The target is the bacterial thiol-disulfide oxidoreductase DCC.

Target sequence: MTYFFIYDGKCNLCVSVVQLLETFDKGDIFRYIPMQDEDSLSRLGVTPKDCEQGMILIDADRPERRWQGSDAAEELGNLLPGGSLFVSAYRALPGMKWTGDRVYEQIRDNRYQLFGQRTDIYHSTYPGDCETCNYPT

Starting nanobody, numbered sequentially along its chain: EVQLQESGGGLVQAGGSLRLSCAASGSLFGTFYMGWYRQAPGKQREVVAVILPPGIALYVDSVKGRFTISRDNAKNTVYLQMNSLKPEDTAVYYCNVKGIDDDNTREWGKGTLVTVSS

Computed backbone of the complex, before any changes:
């Protein structure tokens, strides 16, 4: 099962997450597309405006299945070793999801001020490529 | 600025166990994760295990099931429990942090030597 992970290639936090995944997953589950690569995004039916709402995770085998923002972060957690237990507990505790959604929004909206911005776009060694996606271009 | 001190290394027979400690002092603000790294003689430094703030641990395949990384937030200390040690685990072990800012790495400490005899 392969996922496309769409990230802000100029965001230090986002790139740090991608680099962590590259190190441990080594392209097995995830392939990465910077939001600045508009050609690749268009083949997935993703606009630059869509990316303003947060990270996007797309099931490469079933591209209609996609998650964004805090929901994408939760699905990412579900795919990590031991993470499904953590995410299940997070979702089960009263108020935790609401609180987590608010925290995600604050990080998203202030990511450059909080964590800095890169001068160049980070390009993954495991880039995403969806030539079989049939989205209108 | 964070300062890190590794300890707990030593000589152990194959199949044995060691517990490494990494005590952190100073501010951990801006830190994404903490981790253990190792460098065997004549080889490049490699990641062994990392632990993220909510307690999620990631391991390289060669140590999965044998090593456990953990964190004591009250003591600002990260541990690496190494069980079923093999001669291939012989290396200098380093603790470090990964910041969220640019890719500049923090200076590596002296590390702690782990020698696993066959």
């Amino acid at each position: 099962m392969t996922y496309f992970f769409i990230y802000d290639g100029k965001c230090n936090l986002c790139v740090s997450v991608v680099q962590l995944l590259e190190t441990f997953d080594k392209g097995d589950i995830f392939r990465y597309i910077p939001m600045q690569d508009e050609d690749s995004l268009s083949r997935l039916g993703v606009t630059p405006k869509d990316c303003e709402q947060g990270m996007i995770l797309i099931d490469a085998d079933r591209p209609e299945r996609r998650w964004q923002g805090s929901d994408a972060a939760e699905e990412l957690g579900n795919l990590l070793p031991g993470g499904s237990l953590f995410v299940s507990a997070y979702r089960a505790l009263p108020g935790m999801k609401w609180t987590g959604d608010r925290v995600y929004e604050q990080i998203r909206d202030n990511r450059y001020q909080l964590f800095g911005q890169r001068t160049d776009i980070y390009h993954s060694t495991y880039p995403g490529d969806c030539e079989t996606c049939n989205y209108p271009t | 600025e964070v300062q890190l001190q590794e300890s707990g290394g030593g000589l152990v027979q194959a199949g044995g166990s060691l517990r490494l400690s990494c005590a952190a002092s100073g501010s951990l603000f801006g830190t994404f994760y903490m981790g253990w790294y190792r460098q065997a003689p004549g080889k490049q430094r490699e990641v062994v295990a990392v632990i993220l703030p909510p307690g999620i641990a990631l391991y390289v395949d060669s140590v999965k099931g044998r090593f456990t990384i953990s964190r004591d937030n009250a003591k600002n200390t990260v541990y690496l429990q190494m069980n079923s040690l093999k001669p291939e685990d012989t290396a200098v072990y380093y603790c470090n942090v990964k910041g969220i800012d640019d890719d500049n790495t923090r200076e590596w400490g002296k590390g702690t030597l782990v020698t696993v005899s066959s």

All structures and binding outcomes described here are computed predictions, not measurements.

## Round 1: D102E

Consider D102E, which lengthens an acidic CDR3 residue that has no steady contact with the target. Relative to the starting design, predicted affinity is raised.

E102 lies against target R118 and T119 and hydrogen-bonds to T119 through both that residue's side chain and its backbone. Its own backbone bonds to target N12 and R118. Elsewhere, binder N104 gains hydrogen bonds to target Q19 and R118, while binder L58 leaves target P81. The extra methylene probably brings the target's loop within reach. This variant becomes the current lead.

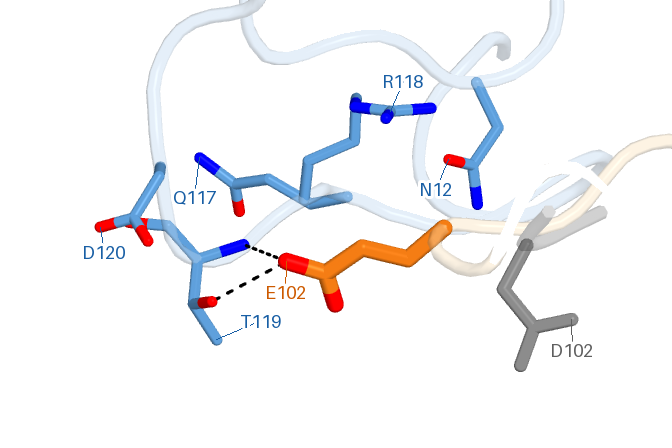
D102E, with the old side chain in gray, the new one in orange, and target residues including N12, R118 and T119 in blue. These views use one predicted model apiece and draw its polar contacts as dashes; the text counts only contacts that most of the models share.

## Round 2: N104D and R106Q

In CDR3, N104 hydrogen-bonds to target Q19 and R118, while R106 only grazes target T23. With N104D and R106Q together, predicted binding improves.

D104 keeps the bond to Q19 and forms a salt bridge with R118, and Q106 makes no lasting contact. Binder K98 also settles against target Q19. Pairing a carboxylate with arginine is a plausible source of the gain, although the mutations are not tested separately. Both join the current lead.

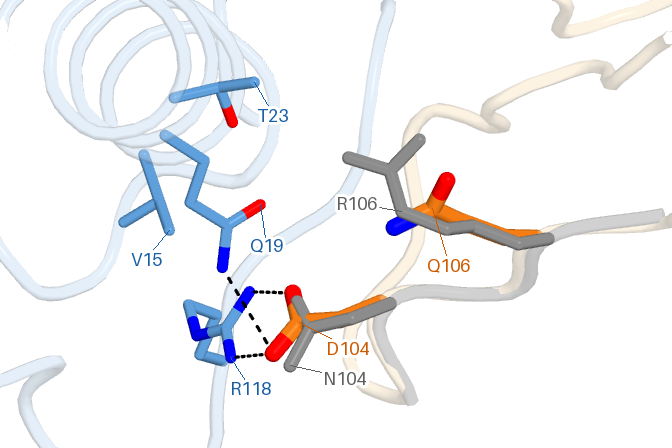
N104D and R106Q near target Q19, T23 and R118.

## Round 3: D101A and D104P

The backbone of binder D101 hydrogen-bonds to target R118, and D104 links target Q19 and R118. Modelled engagement of the target by the D101A and D104P variant wanes.

A101 merely brushes target N12 and R118, P104 has no steady partner, and binder K98 slips off Q19. Losing these polar links probably matters, and proline may also constrain CDR3 unfavorably. The current lead stands.

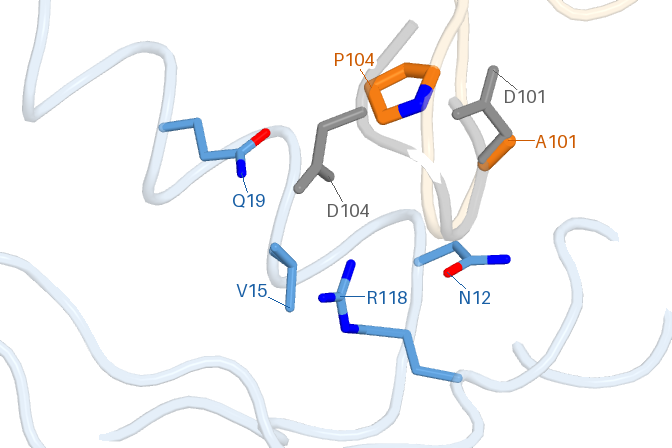
D101A and D104P with target N12, Q19 and R118.

## Round 4: L52P and D104I

Take L52P, at a CDR2 leucine resting on target L20, together with D104I, at the aspartate that bonds to target Q19 and R118. Predicted affinity falls far below that of the current lead.

P52 scarcely reaches L20, and I104 touches Q19 but can supply neither hydrogen bond nor salt bridge. Binder I100 also loses target N12, and binder D101 loses its backbone bond to R118. Weakening a nonpolar and a polar anchor at once may explain the size of the drop. Neither mutation is kept.

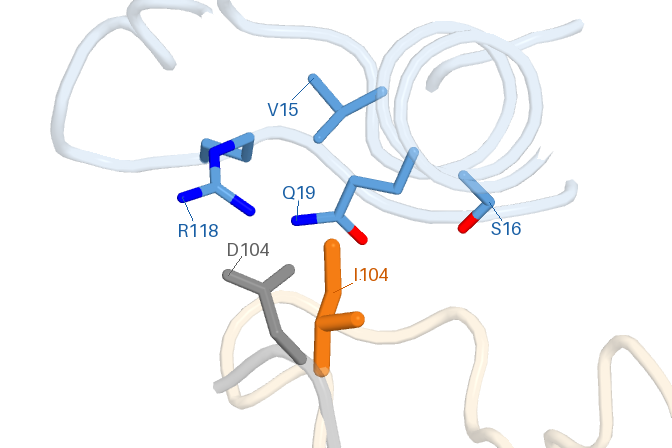
D104I beside target S16, Q19 and R118.

## Round 5: E102Q

E102Q removes the charge from the binder glutamate that contacts target N12, R118 and T119. Predicted binding is essentially unaffected.

Q102 retains the backbone bonds to N12 and R118, the packing against R118 and the bond to the T119 backbone, though its other T119 contacts lapse. Length and hydrogen-bonding ability therefore seem to matter more here than charge. The current lead keeps E102.

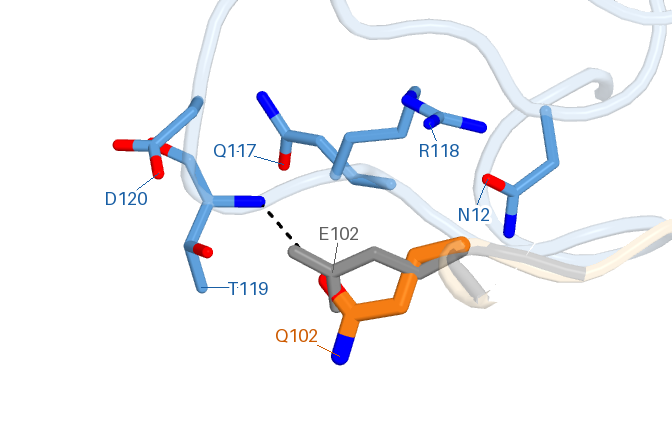
E102Q with target N12, R118 and T119.

## Round 6: F32L and D104E

In the current lead, F32 of CDR1 covers target L13, S16, V17 and L20, while D104 pairs with target Q19 and R118. Computed engagement by the F32L and D104E variant weakens.

L32 reaches only S16 and L20. E104 preserves the hydrogen bond and salt bridge and leans on Q19, but binder K98 loses Q19, and the binder backbone at 101 and 102 lets go of R118. Either thinner coverage of the target helix or a displaced CDR3 could be responsible. Both mutations are dropped.

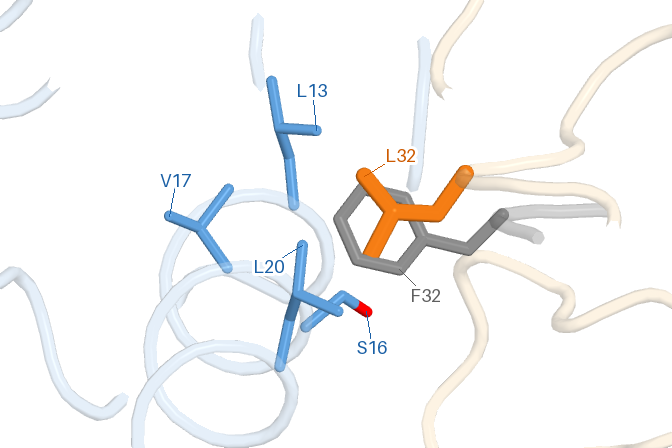
F32L against target L13, S16, V17 and L20.

## Round 7: I100R and D101G

Next come I100R, at a CDR3 isoleucine nestled against target N12, L13 and F115, and D101G, where the backbone bonds to target R118. Relative to the current lead, predicted affinity is sharply lowered.

The model cannot place this variant reliably, so its contacts are unknown. Arginine plausibly suits the largely nonpolar site poorly, and glycine may loosen the loop. The current lead is unchanged.

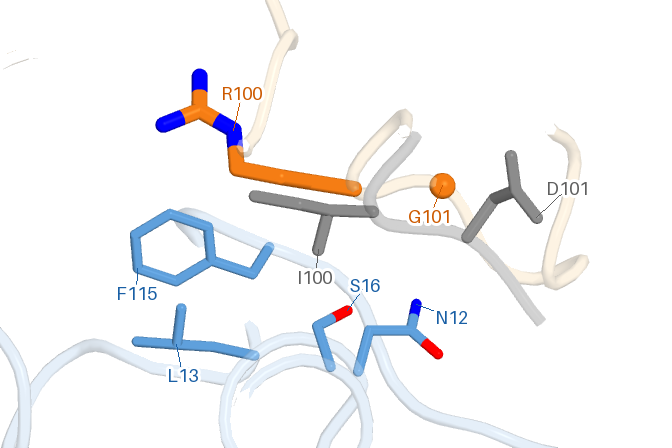
I100R and D101G near target N12, L13 and F115.

## Round 8: F32Y and Y33G

Binder F32 spans target L13, S16, V17 and L20, and its neighbor Y33 also rests on L20. With F32Y and Y33G, predicted binding suffers greatly.

No trustworthy binding geometry emerges. The added hydroxyl may crowd the helix or lack a partner, while glycine removes a whole ring from beside L20. The two effects cannot be separated, and neither mutation is retained.

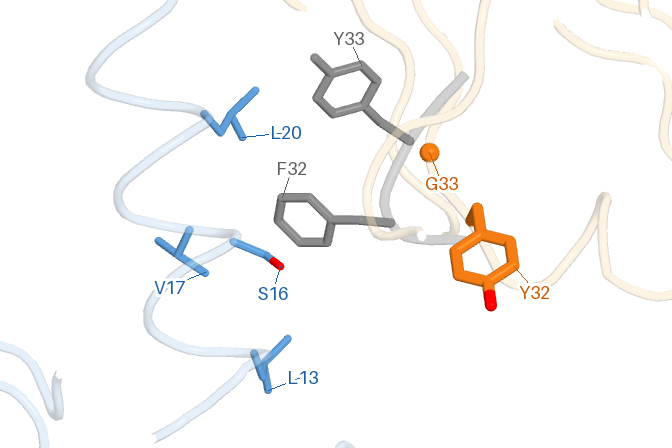
F32Y and Y33G, laid onto the earlier design's pose, with target L13, S16, V17 and L20.

## Round 9: T31V and P53F

Neither T31 in CDR1 nor P53 in CDR2 steadily touches the target. Modelled engagement by the T31V and P53F variant persists about unchanged.

V31 and F53 also stay clear of the target, so their added nonpolar surface apparently has nothing to bury against. The current lead remains in place.

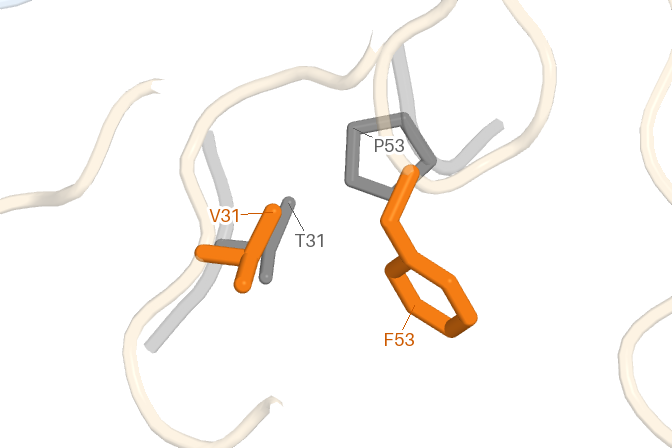
T31V and P53F, with no target residue close enough to draw.

## Round 10: L58M and Y59F

Consider L58M and Y59F in CDR2, where L58 sits on target L20 and F24, and Y59 just skims F24. Predicted affinity is neither appreciably raised nor lowered.

M58 holds the same contacts and extends to target L80, while F59 remains marginal. A flexible nonpolar chain seems to serve about as well as leucine, and the tyrosine hydroxyl appears dispensable. The pair is not adopted.

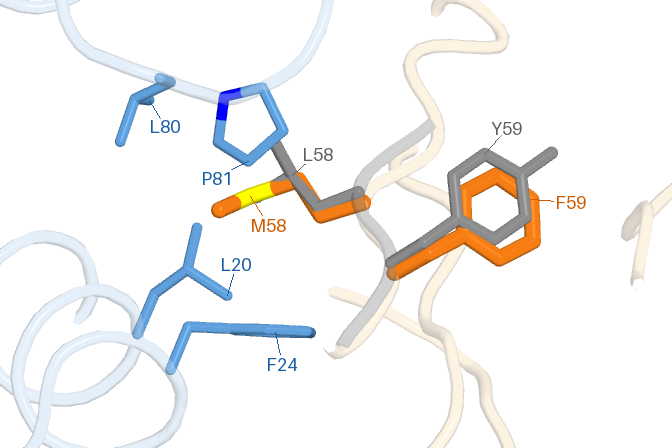
L58M and Y59F with target L20, F24, L80 and P81.

## Round 11: L52Q and L58K

Binder L52 and L58 both contact target L20, and L58 also meets target F24. When L52Q and L58K are combined, predicted binding suffers severely.

The variant has no dependable modelled position on the target. An amide and a charged amine would probably give up water without finding partners on this hydrophobic patch. The current lead keeps both leucines.

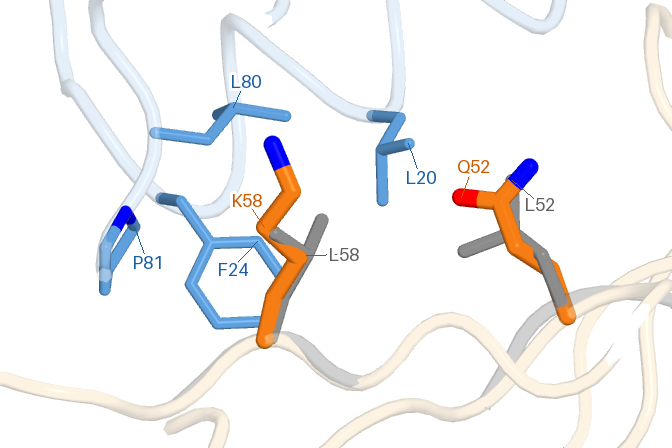
L52Q and L58K, laid onto the earlier design's pose, with target L20, F24, L80 and P81.

## Round 12: F32L and I100K

Binder F32 lies along target L13, S16, V17 and L20, and I100 meets target N12, L13 and F115. Computed engagement by the F32L and I100K variant wanes steeply.

How the chains would meet is left uncertain. F32L has a milder outcome in round 6, which suggests that charge at 100 is costly, as does round 7, though the accompanying mutations differ. The variant is set aside.

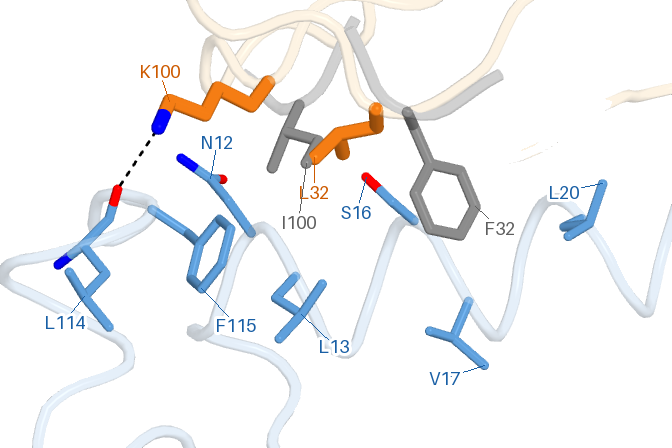
F32L and I100K with target N12, L13, V17, L20 and F115.

## Round 13: P53F and G99F

Take P53F, at a CDR2 position without steady contacts, and G99F, at a CDR3 glycine that grazes target S16. Relative to the current lead, predicted affinity is raised.

F53 stays off the target, and F99 still only grazes S16. Binder K98 gains contact with S16 and binder D104 with target Q19, while binder F32 loses target L13 and binder E102 loses its backbone bonds to target N12 and R118.

These contacts do not clearly explain the gain. P53F brings no benefit alongside T31V in round 9, so replacing the flexible glycine may help by shaping CDR3, but G99F is never tested alone. Both mutations enter the current lead.

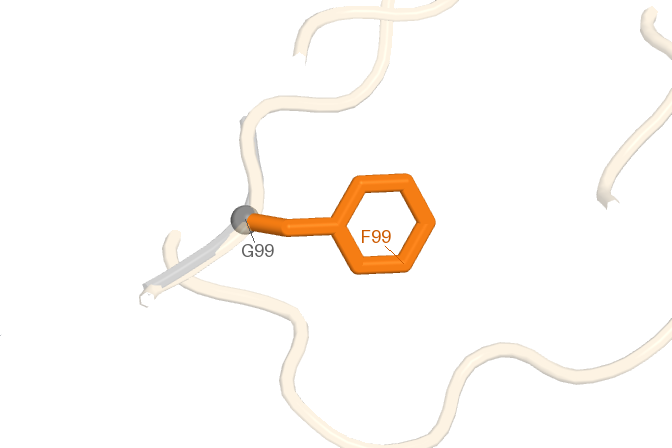
G99F, with no target residue near enough to draw.

## Round 14: T31V and A57P

T31 in CDR1 and A57 in CDR2 both lack stable target contacts. With T31V and A57P, predicted binding is little affected.

Neither new residue engages the target, and CDR2 appears to tolerate proline at this position. The current lead is retained.

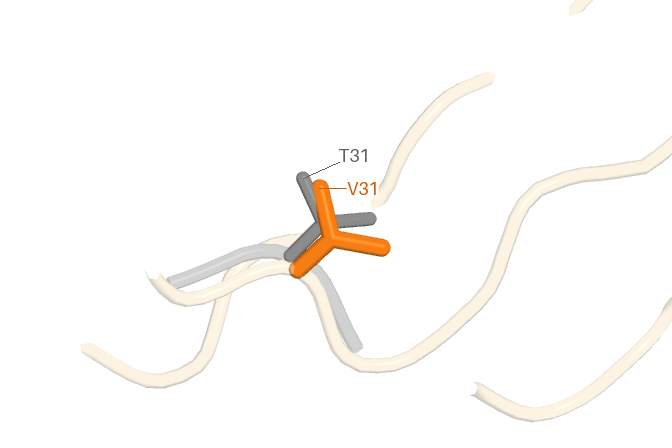
T31V, with no target residue within drawing distance.

## Round 15: F29S and T31V

F29 and T31 are CDR1 residues with no persistent hold on the target. Modelled engagement by the F29S and T31V variant stays much the same.

S29 and V31 make no steady contacts either. The ring at 29 is presumably expendable because it lies outside the interface. Neither mutation is carried forward.

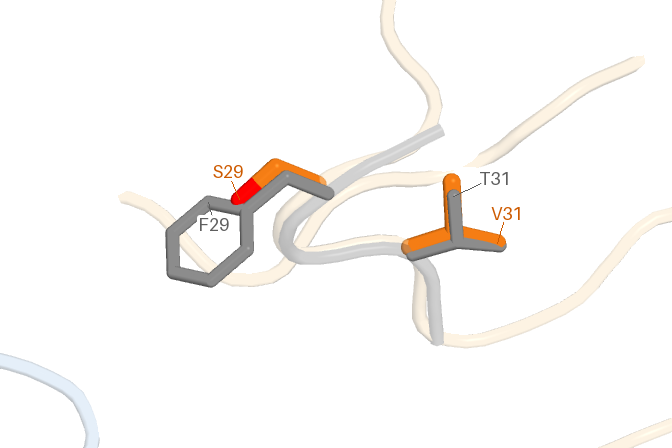
F29S and T31V, with no target residue close enough to show.

## Round 16: F32V and I100L

Consider F32V and I100L. In the current lead, F32 covers target S16, V17 and L20, and I100 contacts target N12, L13 and F115. Predicted affinity is lowered.

V32 hardly touches even S16, and L100 keeps N12 and F115 but misses L13. Binder K98 loses S16 and binder D104 loses its packing against target Q19, although binder E102 regains hydrogen bonds to target R118 and T119. Nonpolar character alone seems insufficient without the right size and shape. The current lead stands.

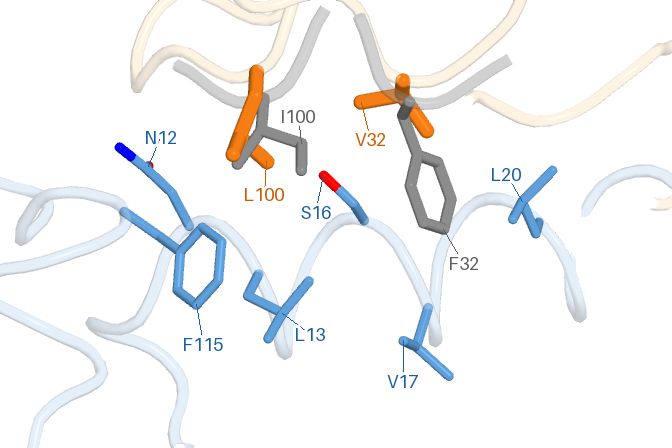
F32V and I100L with target N12, L13, S16, V17, L20 and F115.

## The final design and its target

The best design is that of round 13, carrying P53F, G99F, D102E, N104D and R106Q. It is predicted to bind far better than the starting nanobody, with moderate confidence in the modelled interface.

Final sequence: EVQLQESGGGLVQAGGSLRLSCAASGSLFGTFYMGWYRQAPGKQREVVAVILFPGIALYVDSVKGRFTISRDNAKNTVYLQMNSLKPEDTAVYYCNVKFIDEDDTQEWGKGTLVTVSS

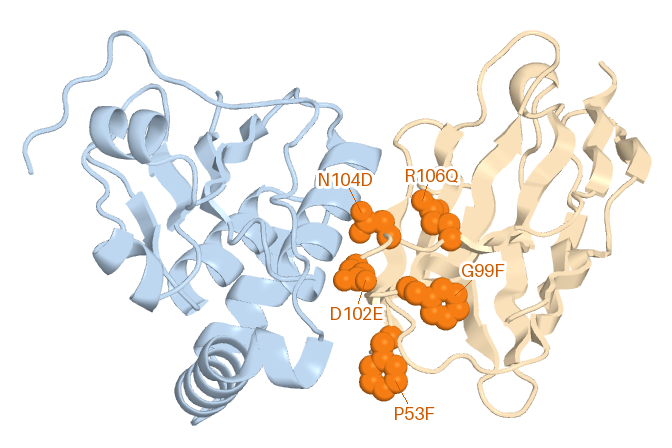
The final complex, with the target in pale blue, the binder in pale orange and the side chains that differ from the start as orange spheres.

The predictions favor broad nonpolar coverage of the target's helical surface. Binder F32 spans target S16, V17 and L20, while binder Y33, V47, V50, L52 and L58 cover the patch formed by target L20, T23 and F24. Binder I100 fits against target N12, L13 and F115. Phenylalanine at 32, isoleucine at 100 and leucine or methionine at 58 fare best among the variants tried.

Beside this surface, the predictions favor an aspartate at binder 104 linking target Q19 and R118, and glutamate or glutamine at 102 against R118. Binder K98 supports these through target S16 and Q19, as does the D101 backbone through R118. Binder positions 29, 31, 53 and 57 make no steady contact and appear tolerant.

Judging from paired mutations, the changes to avoid are shrinking the rings at binder 32 and 33, putting polar or charged side chains at 52, 58 or 100, and removing the carboxylate at 104.